# Substitutions in an antibody Fv against Topoisomerase I damage affected protein 2

An arginine sits among glutamates on a helical face of Topoisomerase I damage affected protein 2, from Agaricomycotina. It offers a positive charge, hydrogen bond donors and a long stem to pack against, and the starting antibody Fv meets it with its heavy chain. Every structure and binding outcome here is a computer prediction, with no laboratory measurement behind it.

Target sequence: MMSPTGLRSPSNPRSAAASPRPSFDSDLLRAYMKKLLQSTLQTATWPPARERDRVKAWMKEIGERVKERMLEIQPRGYKYIVMTQINENLGQGGRADMVCHWEDTDTVAQEMFANESIICICVAFAVRTI

Starting Fv: VH: EVQLVESGGGLVQPGGSLRLSCAASEFDVELFGMSWVRQAPGKGLEWVSVINTLGRTYYADSVKGRFTISRDSSKNTLYLQMNSLRAEDTAVYYCARLKLSYVFEYWGQGTLVTVSS VL: DIQMTQPPSPLFASVGDRVTITCRASQSIKDELAWYQQKPGKAPKLLIYKASTLESGVPSRFSGSGSETEFTLTISSLQPDDFATYYCQQTYELPLTFGQGTKVEIK

Here is the predicted structure of the unmutated complex.
């Protein structure tokens, strides 16, 4: 729905983080994560038990690439944690959420990939250091 | 299999220009850091340039201001534009994909650039 | 700039020998070191990264050790396929720099 307003909305920004201080661009990271998950897992199928090291390899590759991208975005001033989870897709349901005590400069990016055989969730945390 | 194929090398006079291409297959060049590394005949390896996944570029001092690294994601190709060529630029030029922290995990076969009058 | 130094080439060895190649950095690079193998007329091939992590598909006779400024590549039992030139590279900071190479030749 297009807004017909002639003026820029006077809405108060949610945080006071309209400051000139650089912050972590999580939208830039999520765009990369989405493309990376697609590229890595597009043809992936849940492997038989004898080949389960393949799942570990996918999780490690994804995690390291996401971490590297985060360092490219902001090489200093943050700590990064990347969690990658891959499950077999059996039609199961589930939900997860997160509650944090953190500062306005801390952020999280999450992306998901699923096909008929696997579900992958990747969560990347950027925590500002002193 | 991941493949990197360089082309565009050849003989060029000092002060001339040349553009090297590196066609990538089995991966998207946007998702990885990419680099050029050269090797003068009978000599060791020398890093030339890198482009990271954000598109930021970095150069060895010996080529800064003369060489430009770029990529074209629609053609899945990495480029090296080389201007104001000198005799010391004579080398085999390799295209390489970064693994992490500037590790070169895959290399092309190289293309020879000879700068001679 | 971080300078990487390898001992003078060549290093002579026979099939079956244990071969050790050293690499020294001019300042601490922590564990940010890679090793490459190059045969005449061929591109380099990654063997080891992060000083000691073996690249997938590389034979287990290759191993790496060291940290800070002193690093070694070890071939536990030299095979005919291992006669080549070996380069170390620091991956710690730009500009990226390589050692001069150590050529392993048949004794």
């Amino acid at each position: 729905m297009m807004s017909p307003t002639g003026l820029r909305s006077p809405s108060n920004p949610r945080s006071a983080a309209a400051s000139p201080r650089p912050s972590f661009d999580s939208d830039l990271l999520r765009a990369y994560m989405k493309k990376l998950l697609q590229s890595t897992l597009q043809t992936a199928t849940w492997p038989p038990a004898r080949e389960r090291d393949r799942v570990k390899a996918w999780m490690k590759e994804i995690g390291e690439r996401v971490k590297e991208r985060m360092l490219e975005i902001q090489p200093r001033g943050y700590k990064y944690i990347v969690m990658t989870q891959i499950n077999e897709n059996l039609g199961q349901g589930g939900r997860a959420d997160m509650v944090c005590h953190w500062e306005d400069t801390d952020t999280v990016a999450q992306e998901m990939f699923a096909n008929e055989s696997i579900i992958c969730i990747c969560v990347a945390f950027a925590v500002r250091t002193i | 299999e991941v493949q990197l194929v360089e082309s565009g090398g050849g003989l060029v006079q000092p002060g001339g220009s040349l553009r090297l291409s590196c066609a990538a297959s089995e991966f998207d060049v946007e998702l990885f850091g990419m680099s050029w590394v050269r090797q003068a005949p009978g000599k060791g390896l020398e890093w030339v340039s890198v482009i990271n996944t954000l598109g930021r570029t970095y150069y060895a001092d010996s080529v800064k201001g003369r060489f430009t690294i770029s990529r074209d994601s629609s053609k899945n190709t990495l480029y090296l534009q080389m201007n104001s060529l000198r005799a010391e630029d004579t080398a085999v030029y390799y295209c390489a994909r970064l693994k992490l922290s500037y590790v070169f995990e895959y290399w092309g076969q190289g293309t020879l650039v000879t700068v001679s009058s | 700039d971080i300078q990487m130094t390898q001992p003078p080439s060549p290093l002579f060895a026979s099939v079956g020998d244990r071969v050790t190649i050293t690499c020294r950095a001019s300042q601490s690079i922590k564990d940010e070191l890679a090793w490459y193998q190059q045969k005449p007329g061929k591109a380099p091939k990654l063997l080891i990264y992060k000083a000691s992590t073996l690249e997938s598909g590389v034979p287990s006779r290759f191993s790496g050790s060291g940290s800070e400024t002193e690093f070694t590549l070890t071939i536990s039992s030299l095979q005919p396929d291992d006669f080549a030139t070996y380069y170390c590279q620091q991956t710690y900071e730009l500009p990226l720099t390589f050692g001069q190479g150590t050529k392993v030749e048949i004794k």

The arginine is the target's Arg65. Binder residues are marked heavy or light and numbered sequentially along each chain, not by an antibody scheme. Each step is made on the running best and compared with it.

## Step 1: heavy Thr53Ser and Ser101Arg

What follows from a smaller side chain in CDR-H2 and a larger one in CDR-H3? Heavy Thr53 packs against target Tyr32 and Glu72 and hydrogen-bonds to Arg69 and Glu72. The backbone of heavy Ser101 bonds to target Glu68.

Prediction: The variant binds much more weakly. Serine keeps the hydrogen bonds but loses the packing, probably for lack of threonine's methyl group. The arginine rests on target Leu71, close to the like charge of Arg76. Either change could be responsible.

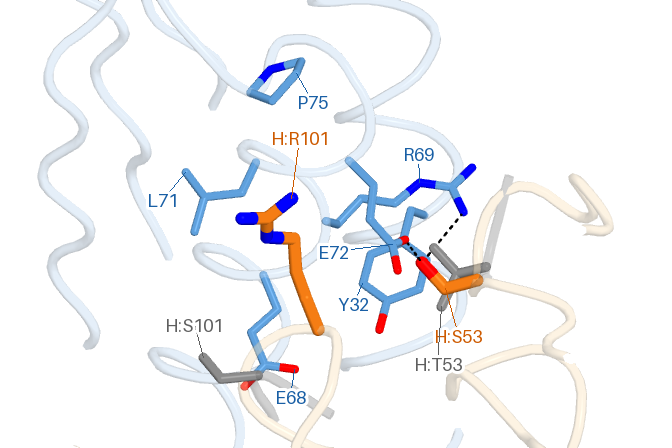
Heavy Thr53Ser and Ser101Arg near target Tyr32, Glu68, Arg69, Leu71 and Glu72, with old side chains gray, new ones orange and target residues blue. These views use one predicted model apiece and draw its polar contacts as dashes; a bond that most other predictions lack is treated as absent in the text.

## Step 2: heavy Leu31Ile and Thr53Ile

How does isoleucine fare at both positions flanking target Tyr32? Heavy Leu31, in CDR-H1, lies against target Tyr32, Lys35 and Leu36, its backbone bonding to the tyrosine. Heavy Thr53 reaches the same ring from CDR-H2.

Prediction: Binding is far weaker, and no reliable pose emerges. Isoleucine branches like threonine but has no hydroxyl, which may matter, though the pair cannot be separated.

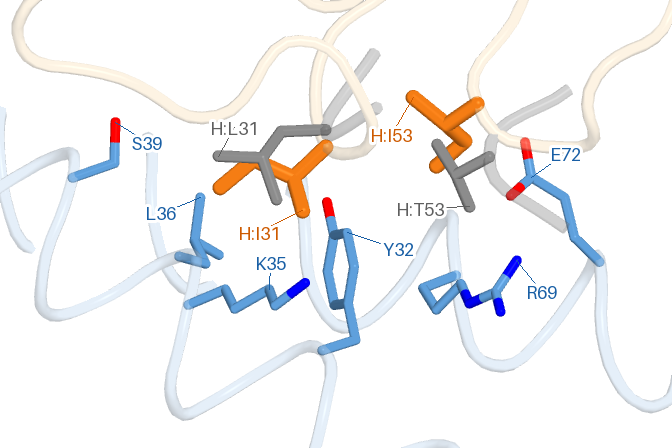
Heavy Leu31Ile and Thr53Ile with target Tyr32, Lys35, Leu36, Arg69 and Glu72.

## Step 3: heavy Asn52Arg and Leu98Asp

What do charges opposite to their target neighbours do? Heavy Asn52, in CDR-H2, rests against target Glu72, while heavy Leu98, in CDR-H3, bonds to Arg65 through its backbone.

Prediction: This pair binds more weakly. Both contacts persist, but neither new charge forms a salt bridge, and heavy Thr53 shifts its packing from target Glu72 to Arg69. The charges may give up water without enough in return.

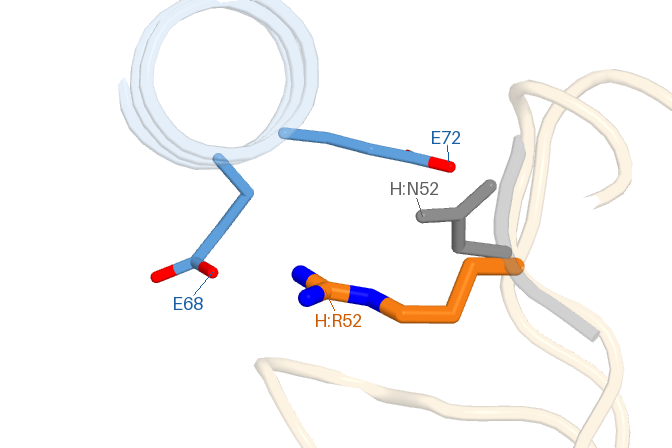
Heavy Asn52Arg beside target Glu68 and Glu72.

## Step 4: heavy Ser101Gly

What happens without a side chain here? Heavy Ser101 reaches target Glu68 through a backbone hydrogen bond.

Prediction: Binding is about the same, and the starting design remains the running best. Glycine keeps the bond, which needs no side chain. The pose shifts, and heavy Lys99 loses its backbone bond to target Arg65.

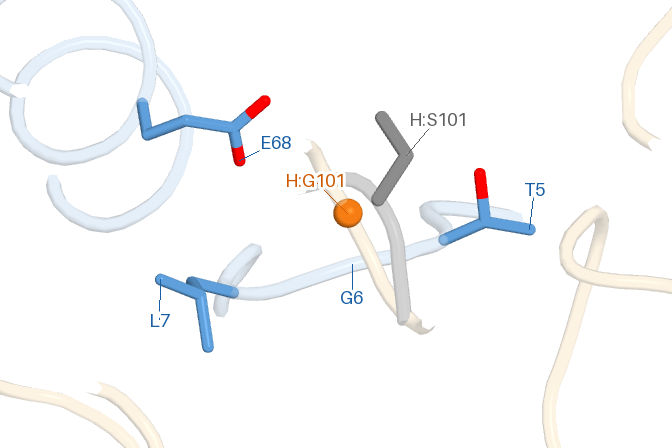
Heavy Ser101Gly with target Thr5, Gly6, Leu7 and Glu68, the old binder laid onto the new pose.

## Step 5: heavy Glu30Phe

How does trading a charge for an aromatic ring play out? Heavy Glu30, in CDR-H1, forms a salt bridge with target Lys35.

Prediction: Binding barely changes, so the substitution is not kept. The phenylalanine finds no lasting contact. The lost bridge apparently contributes little, as is common for charge pairs exposed to water.

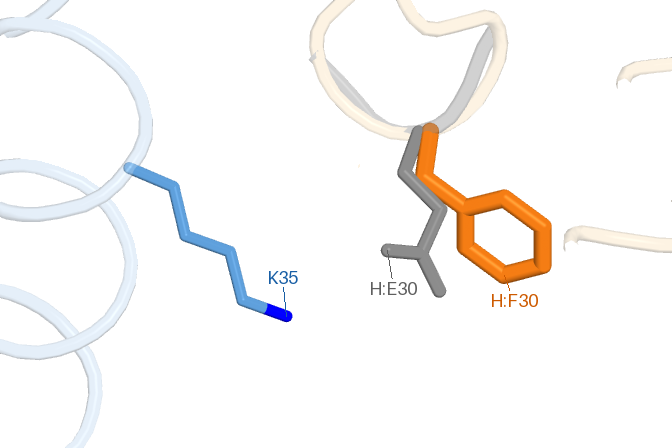
Heavy Glu30Phe and target Lys35.

## Step 6: heavy Asn52Asp and Ser101Glu

What do acidic side chains do at these positions? Heavy Asn52 touches target Glu72, and heavy Ser101 bonds to Glu68.

Prediction: The Fv binds more weakly, in a shifted pose. The aspartate still packs against target Glu72, now like charge against like. The glutamate only grazes Leu71 and makes no bond to Glu68. Repulsion from this acidic stretch is a plausible cause.

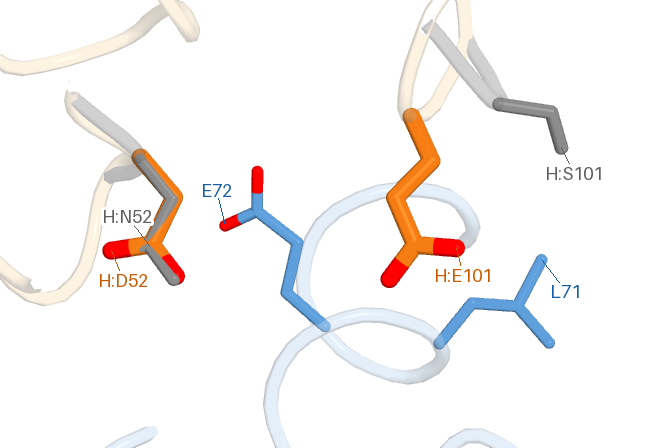
Heavy Asn52Asp and Ser101Glu with target Leu71 and Glu72, the old binder laid onto the new pose.

## Step 7: heavy Thr53Asp

Can a carboxylate stand in for a hydroxyl? Heavy Thr53 hydrogen-bonds to both target Arg69 and Glu72.

Prediction: Binding becomes much weaker, with no dependable pose. Aspartate might suit the arginine, but it would probably repel Glu72, and its side chain cannot donate a hydrogen bond.

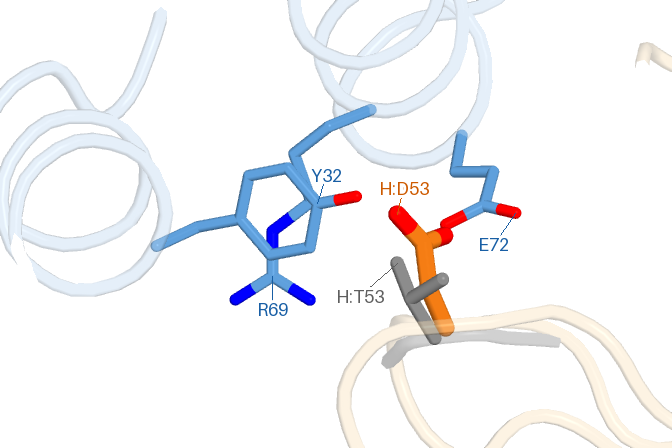
Heavy Thr53Asp laid onto the earlier design's pose, with target Tyr32, Arg69 and Glu72.

## Step 8: heavy Thr53Ala

What about a small, neutral replacement? Heavy Thr53 sits among target Tyr32, Arg69 and Glu72, using both backbone and side chain.

Prediction: Alanine binds far more weakly, and the model cannot place the Fv with confidence. Since alanine adds neither bulk nor charge, the loss points to threonine's own hydroxyl and packing.

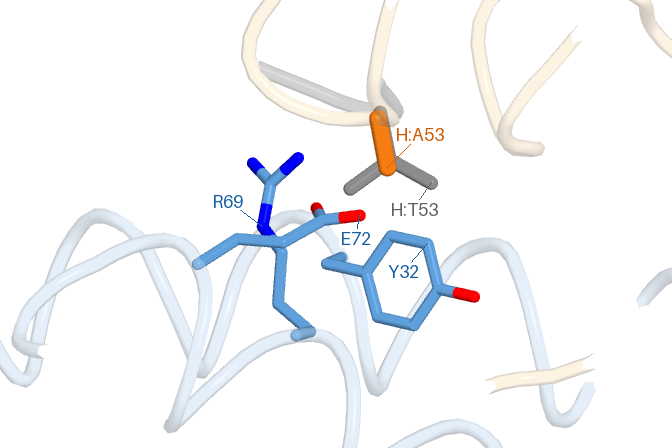
Heavy Thr53Ala laid onto the earlier design's pose, with target Tyr32, Arg69 and Glu72.

## Step 9: heavy Asn52Val and Thr53Tyr

How does CDR-H2 respond to valine and tyrosine side by side? Heavy Asn52 and Thr53 both lean on target Glu72, the threonine also on Tyr32.

Prediction: The result is much weaker binding and an uncertain pose. Tyrosine carries its hydroxyl beyond a large ring, probably too far out to replace threonine's. The valine's share is unknown.

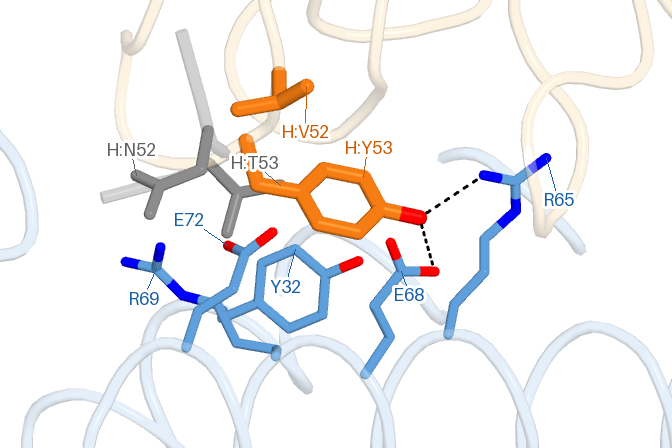
Heavy Asn52Val and Thr53Tyr with target Tyr32, Arg65, Glu68, Arg69 and Glu72.

## Step 10: heavy Lys99Thr

What does a shorter, branched side chain do in CDR-H3? Heavy Lys99 meets target Arg65 through a backbone hydrogen bond.

Prediction: This variant binds far more weakly and has no trustworthy pose. The contacts do not explain it, since step 4 loses that bond harmlessly. Lysine may support the loop's shape or complement nearby target glutamates.

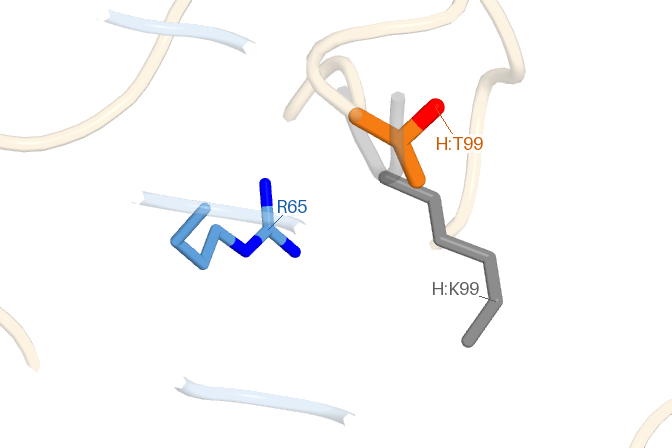
Heavy Lys99Thr laid onto the earlier design's pose, with target Arg65.

## Step 11: heavy Leu100Phe and light Leu94Arg

What comes of changing both CDR3 loops? Heavy Leu100 only brushes target Glu64, Arg65 and Glu68. Light Leu94 has no regular contact with the target.

Prediction: The design binds more tightly and becomes the running best, carrying both substitutions forward. The phenylalanine packs against target Glu64, while the arginine makes no stable contact. A broad ring may cover the helix better, but neither substitution is tested alone.

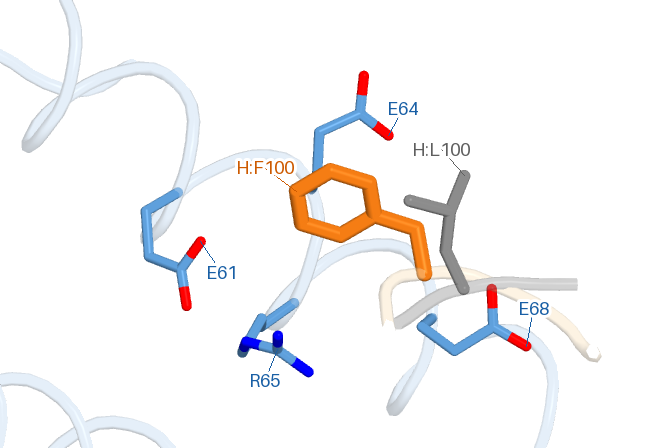
Heavy Leu100Phe with target Glu61, Glu64, Arg65 and Glu68.

## Step 12: heavy Val29Ile and Ser101Gly

How does glycine behave in this background, paired with a CDR-H1 substitution? Heavy Ser101 now scarcely reaches target Glu68, and heavy Val29 makes no consistent target contact.

Prediction: Binding tightens, and both substitutions join the running best. Glycine restores the backbone bond to target Glu68. The isoleucine stays off the target, though its neighbour heavy Leu31 gains packing against Leu36. Glycine alone was neutral in step 4, so the gain may depend on the isoleucine or the new background.

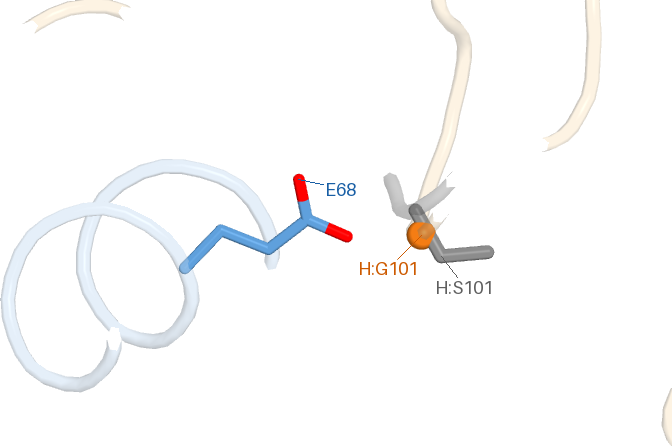
Heavy Ser101Gly and target Glu68.

## Step 13: heavy Asn52Lys and Leu54Lys

What do lysines do around target Glu72? Heavy Asn52 touches that glutamate, and heavy Leu54, also in CDR-H2, packs against target Arg69, Glu72 and Ile73.

Prediction: The lysine pair binds much more weakly. The packing survives and heavy Lys54 adds a backbone bond to Glu72, but no salt bridge forms. Heavy Arg56 loses its bond to the Glu72 backbone, and heavy Phe100 loses contact with Arg65. Positive charge may sit poorly beside target Arg69 and nonpolar Ile73.

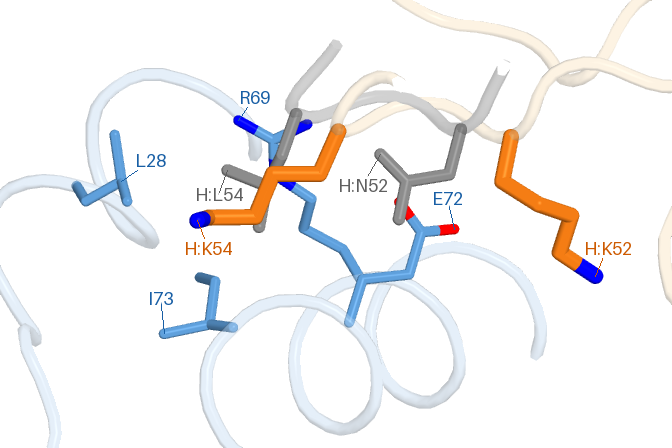
Heavy Asn52Lys and Leu54Lys with target Leu28, Arg69, Glu72 and Ile73.

## Step 14: heavy Leu31Phe and Thr53Gln

How do larger side chains fare around target Tyr32? Heavy Leu31 packs against Tyr32, Lys35 and Leu36, and heavy Thr53 links the tyrosine to target Arg69 and Glu72.

Prediction: Binding falls steeply, leaving no convincing pose. Glutamine can hydrogen-bond but is probably too long for threonine's place. The phenylalanine's own effect is unresolved.

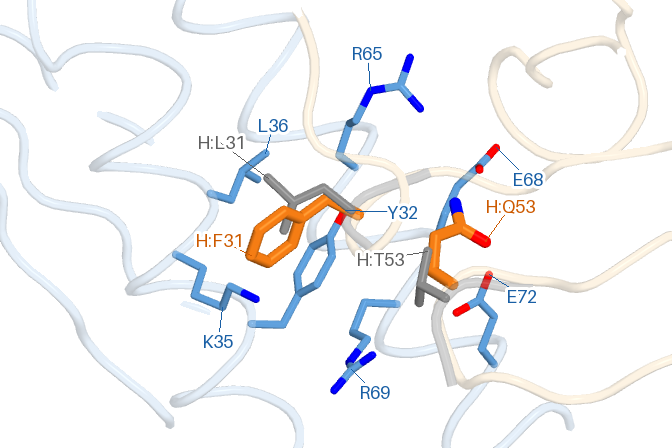
Heavy Leu31Phe and Thr53Gln laid onto the earlier design's pose, with target Tyr32, Lys35, Leu36, Arg65, Arg69 and Glu72.

## Step 15: heavy Asn52Tyr and Thr53Ser

What happens when serine comes with an aromatic neighbour? Heavy Asn52 packs against target Glu72, to which heavy Thr53 also hydrogen-bonds.

Prediction: The Fv binds far more weakly, and its pose is unresolved. As in step 1, keeping a hydroxyl does not preserve predicted binding, although the tyrosine could also crowd the site.

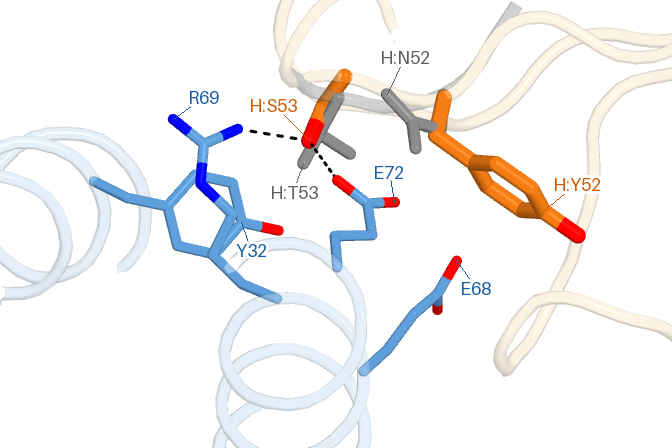
Heavy Asn52Tyr and Thr53Ser with target Tyr32, Glu68, Arg69 and Glu72.

## Step 16: heavy Val103Pro

What does a proline do in CDR-H3? Heavy Val103 has no persistent contact with the target.

Prediction: Proline gives tighter binding and is kept. It stays off the target too, but heavy Phe100 now also packs against target Lys60 and Glu61, and light Tyr49, in the framework, hydrogen-bonds to Lys60. Heavy Leu31 loses its contact with target Leu36. Proline restricts the backbone and may hold the loop in a better-fitting shape.

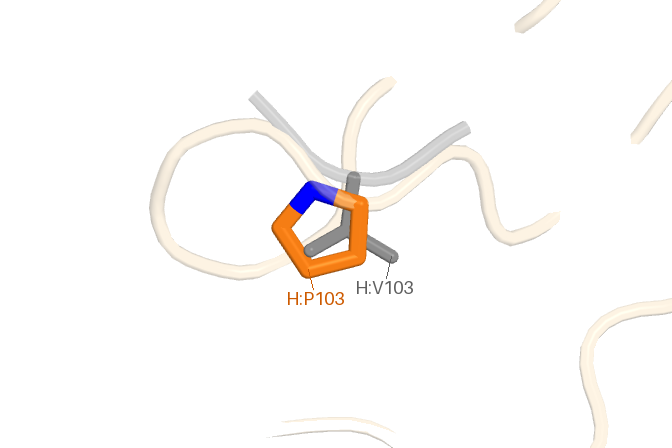
Heavy Val103Pro, with no target residue close enough to be drawn.

## The final design

The best design overall carries heavy Val29Ile, Leu100Phe, Ser101Gly and Val103Pro, plus light Leu94Arg. It is predicted to bind much more tightly than the start, with a confidently modelled interface.

Final Fv: VH: EVQLVESGGGLVQPGGSLRLSCAASEFDIELFGMSWVRQAPGKGLEWVSVINTLGRTYYADSVKGRFTISRDSSKNTLYLQMNSLRAEDTAVYYCARLKFGYPFEYWGQGTLVTVSS VL: DIQMTQPPSPLFASVGDRVTITCRASQSIKDELAWYQQKPGKAPKLLIYKASTLESGVPSRFSGSGSETEFTLTISSLQPDDFATYYCQQTYERPLTFGQGTKVEIK

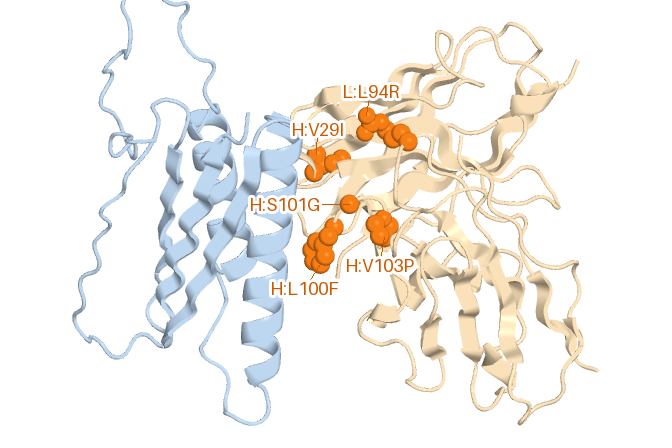
The whole final complex, target pale blue and binder pale orange, with side chains that differ from the start as orange spheres.

## What this target wants from a binder

The predictions favor threonine at heavy position 53, where a compact side chain packs against target Tyr32 and hydrogen-bonds to Arg69 and Glu72. Every variant replacing it is predicted to bind much more weakly. They also favor keeping heavy Asn52 against target Glu72, heavy Leu31 against Tyr32 and Lys35, and heavy Leu54 against Leu28, Arg69 and Ile73, though these were only changed in pairs.

Target Arg65 is held by heavy Phe32, the backbones of heavy Leu98 and Lys99, and a salt bridge from heavy Glu105. Here the predictions favor keeping Lys99 and shaping CDR-H3 with an aromatic ring at 100, spanning target Lys60 to Arg65, and proline at 103. Glycine is accommodated at 101, and heavy Glu30's salt bridge appears dispensable.

The changes to avoid are threonine at heavy 99, any of the tested replacements for heavy Thr53, and new charges at heavy 52, 54, 98 or 101, all of which appear only in designs with weaker predicted binding. Despite this site's many charges, the predictions favor close packing and well-placed hydrogen bonds over adding charges next to them.